Engineer: What is the target?

Analyst: It is a bacterial protein containing a 4-oxalocrotonate tautomerase domain, and the binder is a nanobody. The structures and outcomes we discuss are computed by a prediction model, not measured.

Engineer: The target sequence is MPVFQAHLPADRFTSEQKRALGAALPQALNDALGIPAEDQFVTINTHSPDELFLDPSYGDVQRTQDAVIITVLFTAERPLADKRALVQAIAENASVALGIGENDVFIALVPVPRENFSFGHGRLQLAPDVPLA

The starting nanobody is QVQLVESGGGLVQAEGSLRLSCLVSGDVDDIKSMGWYRQAPGKQREFVARINFKGNTLYADSVRGRFTISKDNSKKTLYLQMGSLQPEDTAVYYCRLLASEEYWGQGTQVTVSS

This is the structural model for those sequences.
């Protein structure tokens, strides 16, 4: 049950590109790990130049004004090989969806304990039931 | 020890075709994906195509419809069939294999003349 949060510069991508990104991010889970792309939670957020600051060269990666941040909240600890496969699939899929270079795709993977998701109603649907005393 | 060896590059006229090959030597378990990247002089390396462990493919927009990625598991070889080549396709083409680790070949030069 991942949650994808994409932060894009305003006025640089069309509605079609944003919709393609919204599909491409869950598809990256399937492409990398074989996890179904259904049950998607994706936010796509646009920011004016005064609201998005991406370092142009941190880590010896040259970024343009098309650079984006993608954060992934996901339900399980994963071995490094899986994380590597996932970041590569996200970079490839986002690059194609937005028509940008992979150098412009900044990714953060954030593991979240399974019981820390509330799907609604203020309940933790994946937490174990409390036993009766 | 895993090594990737690219071949099939060379000089070709515009509108021509080439097939690149990438031979995988050594034993590699749990291959997640294989793909092709390219780097033209003065430019950053860019994605060309990949094929994942399920056989699903993804192509950069600039090559979609002209290039085809495929693999032959019996020969441990990844291919890139390149058609309708243009001078803008001139680059060093690198094979990439992703498993528990990431492996890269040393590259093969493709030069497309007008």
């Amino acid at each position: 049950m991942p949650v994808f949060q994409a932060h894009l510069p305003a006025d640089r991508f069309t509605s079609e590109q944003k919709r393609a990104l919204g599909a491409a991010l869950p598809q990256a889970l399937n492409d990398a790990l074989g996890i179904p792309a259904e049950d998607q939670f994706v936010t796509i957020n646009t920011h004016s130049p005064d609201e998005l600051f991406l370092d142009p060269s941190y880590g010896d990666v040259q970024r343009t004004q098309d650079a984006v941040i993608i954060t992934v909240l996901f339900t399980a600890e994963r071995p490094l090989a899986d994380k590597r496969a996932l970041v590569q699939a996200i970079a490839e899929n986002a690059s194609v969806a937005l028509g940008i270079g992979e150098n412009d795709v900044f990714i953060a993977l954030v593991p979240v304990p399974r019981e820390n998701f509330s799907f609604g109603h203020g309940r933790l649907q994946l937490a174990p039931d409390v036993p009766l005393a | 020890q895993v090594q990737l060896v690219e071949s099939g590059g060379g000089l070709v006229q515009a509108e021509g075709s080439l097939r690149l090959s990438c031979l995988v030597s050594g034993d590699v378990d749990d291959i997640k994906s294989m793909g092709w990247y390219r780097q033209a002089p003065g430019k950053q390396r860019e994605f060309v195509a990949r094929i994942n462990f399920k056989g699903n493919t993804l192509y950069a927009d600039s090559v979609r419809g002209r290039f085809t990625i495929s693999k032959d598991n019996s020969k441990k070889t990844l291919y890139l069939q390149m058609g309708s080549l243009q001078p803008e396709d001139t680059a060093v083409y690198y094979c990439r294999l992703l498993a528990s680790e990431e492996y890269w070949g040393q590259g093969t030069q493709v030069t497309v003349s007008s």

Where is the site?

Analyst: It is mostly helical, covering the target's Q27 to L33 region and the face running from A81 to V96, plus nearby loop residues. It mixes acids such as D31, D82 and E92 with amides and small nonpolar side chains. Numbering runs sequentially along each chain, without an antibody scheme.

Engineer: The starting nanobody is our reference. What does R to N at position 50 do?

Analyst: The predicted effect is strongly negative. In CDR2, R50 forms salt bridges with the target's D31 and E92 and a hydrogen bond with its N93. Asparagine is short and neutral, so it probably cannot span those acids, and the candidate has no reliable docked position.

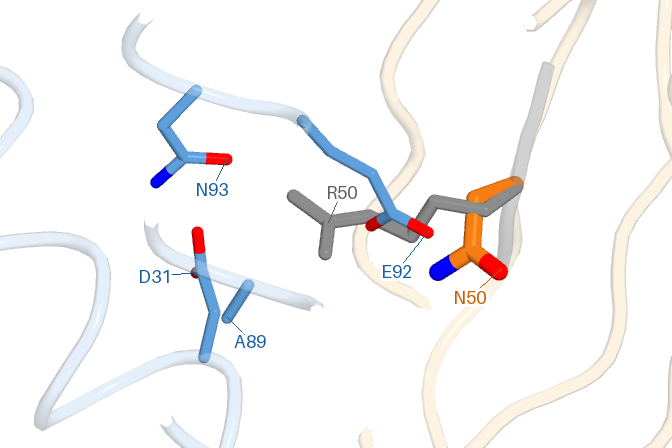
R to N at position 50 is shown by target D31, E92 and N93, with the old side chain gray, the new one orange and target residues blue. Throughout, dashed lines are the polar contacts of just the one model drawn; the text goes by what most predictions agree on, which may be fewer bonds.

Engineer: What about L to T at position 58 together with L to D at position 98?

Analyst: That candidate ranks far lower. L58 in CDR2 rests against target E92, N93 and V96, while L98 in CDR3 lies on target R84, A85 and Q88. With both replaced, the model cannot place the nanobody with confidence. Lost nonpolar packing is a plausible cause, but neither change can be singled out.

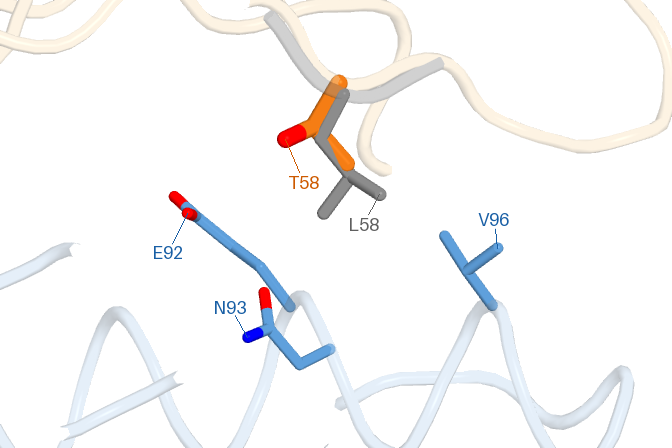
L to T at position 58 is shown with target E92, N93 and V96.

Engineer: And K to R at position 32?

Analyst: It is predicted to stabilize the complex, so R32 enters the reference. Like lysine, this CDR1 arginine pairs with target D82 and packs against target A85. Its broader charged group may suit the acid better, though the unchanged contacts do not explain the gain.

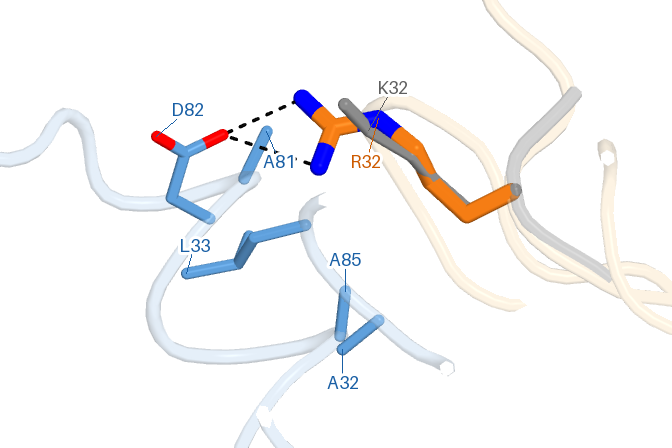
K to R at position 32 is shown with target A32, D82 and A85.

Engineer: How does R to V at position 96 fare?

Analyst: It is predicted to be highly damaging. R96 in CDR3 makes a salt bridge with target E92. Valine has neither the charge nor the reach for that, which may be why the binding arrangement becomes uncertain.

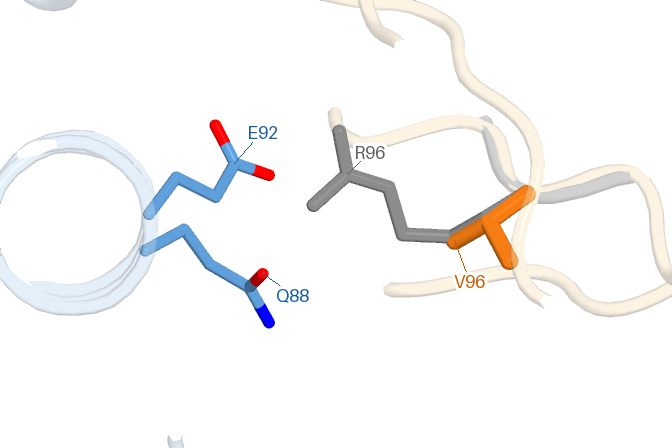
R to V at position 96 is shown with target Q88 and E92.

Engineer: Take N to L at position 52 with K to R at position 54.

Analyst: The pair ranks much lower. In CDR2, N52 hydrogen bonds to the backbone of target D31, while K54 only grazes target N30. The candidate has no dependable placement. Leucine's side chain cannot make that bond, but the bulkier arginine could also contribute.

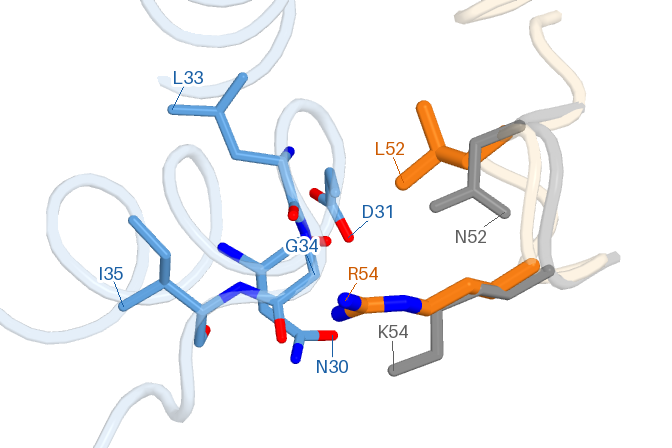
N to L at position 52 and K to R at position 54 are shown near target N30, D31 and L33.

Engineer: What happens with L to I at position 58?

Analyst: The change is predicted to destabilize the complex severely. Leucine's fit against target E92, N93 and V96 gives way to an uncertain docking. Isoleucine is just as large and nonpolar but branches closer to the backbone, which suggests that shape matters here.

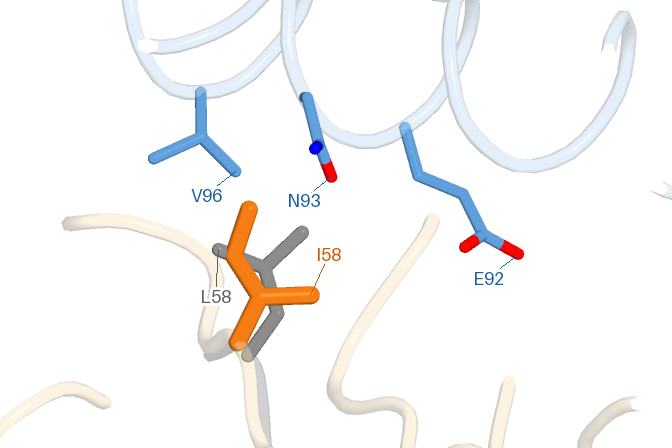
L to I at position 58 is shown with target E92, N93 and V96.

Engineer: And E to I at position 102 of the nanobody?

Analyst: This is predicted to be advantageous, and I102 joins R32 in the reference. The CDR3 glutamate hydrogen bonds to target Q88, whereas isoleucine packs against it. Glutamine has a nonpolar stem beneath its amide, and covering that may be worth more than an exposed hydrogen bond.

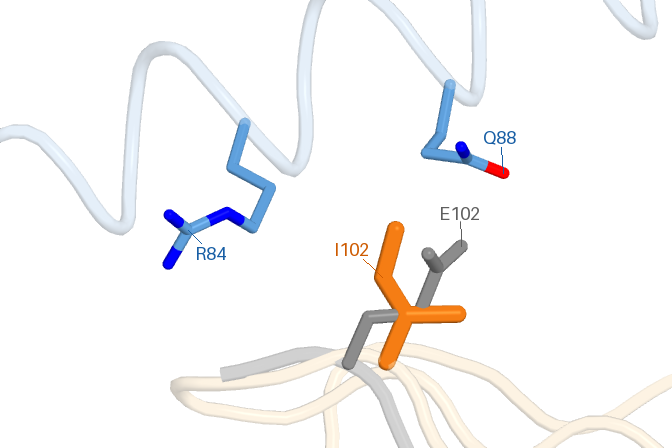
E to I at nanobody position 102 is shown with target R84 and Q88.

Engineer: On this reference, what does R to N at position 50 do?

Analyst: It ranks far lower here too. R50 still links target D31, E92 and N93, and with asparagine no convincing complex emerges. The gains elsewhere apparently cannot replace that network.

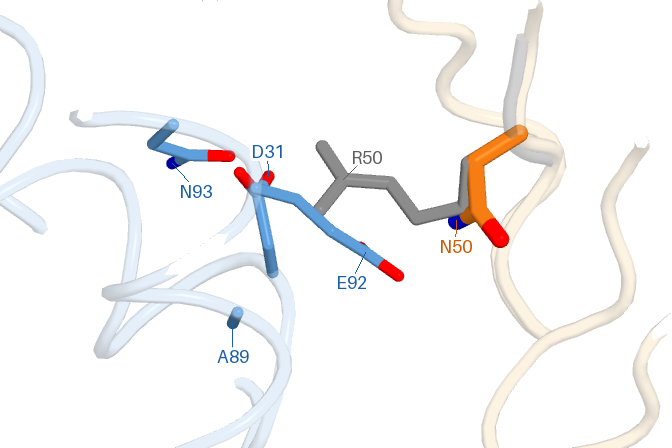
R to N at position 50 is shown with target D31, A89, E92 and N93.

Engineer: What about L to G at position 58 with I to E at position 102?

Analyst: Together their predicted effect is very negative. Glycine removes the side chain lying on target E92, N93 and V96, and glutamate reverses the earlier change beside target Q88. The docking is unreliable, and this candidate cannot apportion the loss.

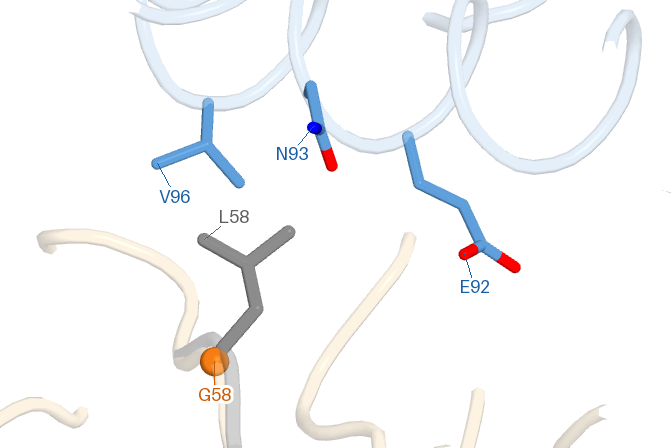
L to G at position 58 is shown with target E92, N93 and V96.

Engineer: How about Y to L at position 59 with S to E at position 100?

Analyst: They are predicted to be tolerated, ranking about level, so the reference stays. Either residue at CDR2 position 59 only brushes target V96. CDR3 position 100 hydrogen bonds to target R84 through the backbone, a contact that survives the swap.

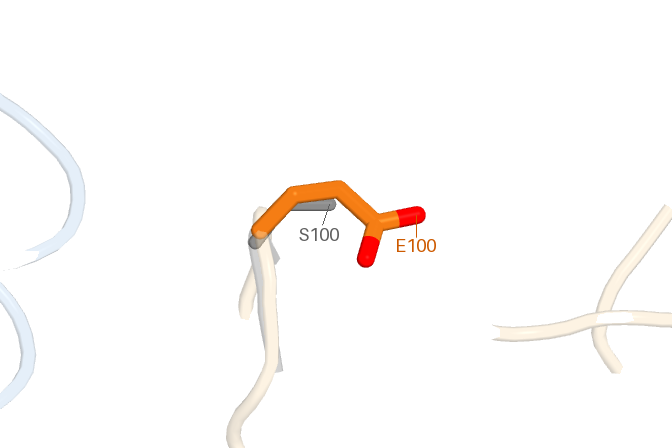
S to E at position 100 is shown, with no target residue close enough to be drawn.

Engineer: And R to G at position 96?

Analyst: That is predicted to destabilize the complex greatly. In this reference, R96 hydrogen bonds to target Q88 and pairs with target E92. Glycine can do neither, and the nanobody's position is left in doubt. As with valine, the missing long, positive side chain is the likely cause.

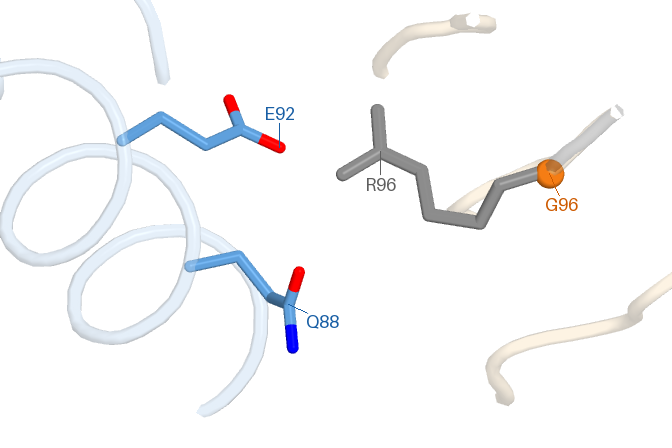
R to G at position 96 is shown with target Q88 and E92.

Engineer: What does L to G at position 58 do alone?

Analyst: It ranks far lower. Without leucine against target E92, N93 and V96, the model finds no trustworthy arrangement. This change is therefore enough for a large loss even with the nanobody's I102 in place.

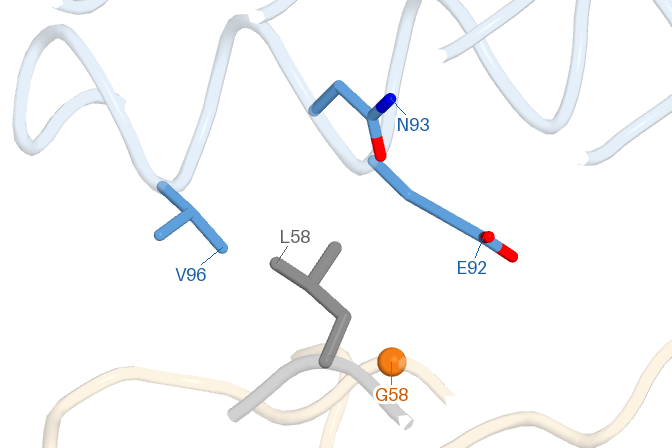
L to G at position 58 is shown beside target E92, N93 and V96.

Engineer: Consider K to N at position 54 with R to K at position 96.

Analyst: The predicted effect is positive, and both changes enter the reference. K96 keeps the hydrogen bond to target Q88 and the salt bridge to target E92, while N54 gives up a hydrogen bond to target N30 and only skims it. The nanobody's N52 trades its bond to the backbone of target D31 for another hydrogen bond and packing with that residue, and its Q44 stops packing against target N103. The rearrangement may help, but neither change can take the credit alone.

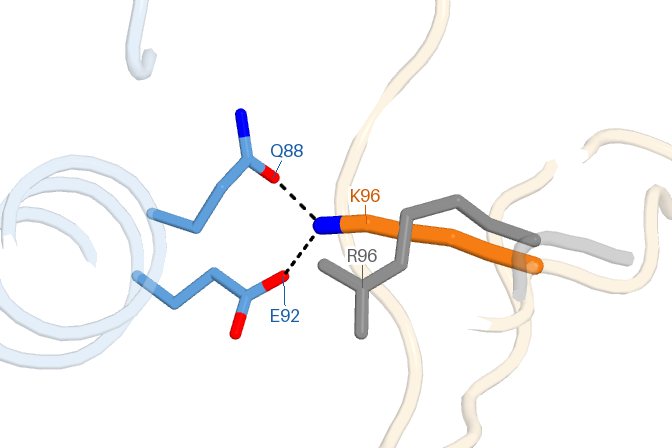
R to K at position 96 is shown with target Q88 and E92.

Engineer: What about L to E at position 58?

Analyst: It is predicted to be very damaging. Leucine packs against target E92, N93 and V96, but glutamate makes only glancing contact with the last two. Poorer packing is the likely cause, perhaps compounded by repulsion from target E92.

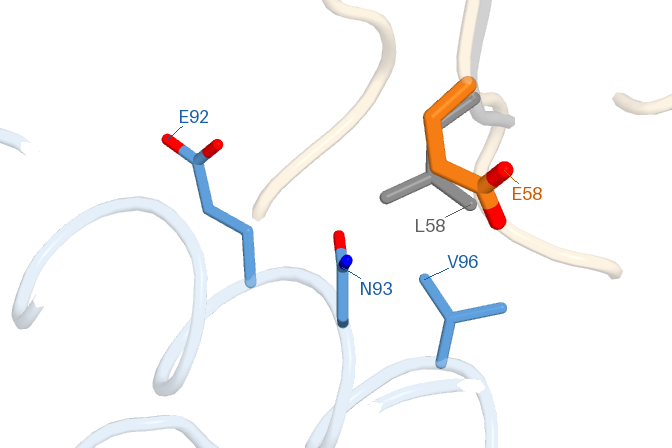
L to E at position 58 is shown with target E92, N93 and V96.

Engineer: And N to S at position 56?

Analyst: The predicted effect is roughly neutral, and the reference keeps N56. This CDR2 asparagine lies at the fringe of target Q27 and N30, and serine just reaches target D31. Neither seems to contribute much.

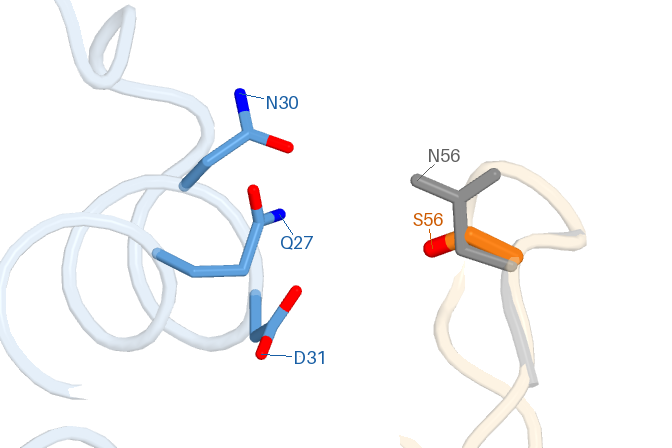
N to S at position 56 is shown with target Q27, N30 and D31.

Engineer: How do E to K at position 101 and I to S at position 102 fare?

Analyst: The candidate ranks lower. Either residue at CDR3 position 101 scarcely meets target R84. The nanobody's I102 packs against target R84 and Q88, whereas serine offers only a hydrogen bond to Q88. That fits a preference for packing here, though placing lysine near an arginine could also matter.

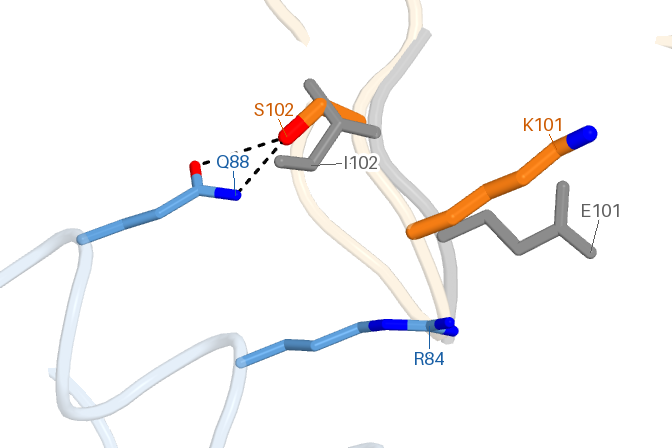
E to K at position 101 and I to S at position 102 are shown with target R84 and Q88.

Engineer: Which design is best overall?

Analyst: The one carrying R32, N54, K96 and I102. It ranks far higher than the start, and its predicted interface is confident. Its sequence is QVQLVESGGGLVQAEGSLRLSCLVSGDVDDIRSMGWYRQAPGKQREFVARINFNGNTLYADSVRGRFTISKDNSKKTLYLQMGSLQPEDTAVYYCKLLASEIYWGQGTQVTVSS

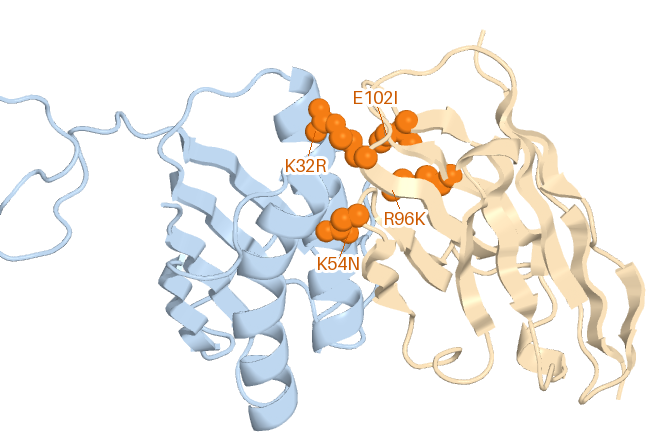
The final complex is shown with the target pale blue, the binder pale orange and side chains that differ from the start as orange spheres.

Engineer: So what does this target want from a binder?

Analyst: The predictions favor long, positive side chains facing its acids: R50 between target D31 and E92, lysine or arginine at 96 beside target E92, and arginine over lysine at 32 beside target D82. They also favor nonpolar packing, with leucine specifically at 58 against target E92, N93 and V96, and isoleucine at 102 against target R84 and Q88.

The nanobody's N52 on target D31 and L98 on target A85 and Q88 look worth keeping, though each is changed only in a pair. Its framework Y37 and F47 also contact target E92 but are untested. Positions 56, 59 and 100 tolerate the changes tried. The predictions argue against short, neutral residues at 50 or 96, and against shrinking, reshaping or charging the leucine at 58.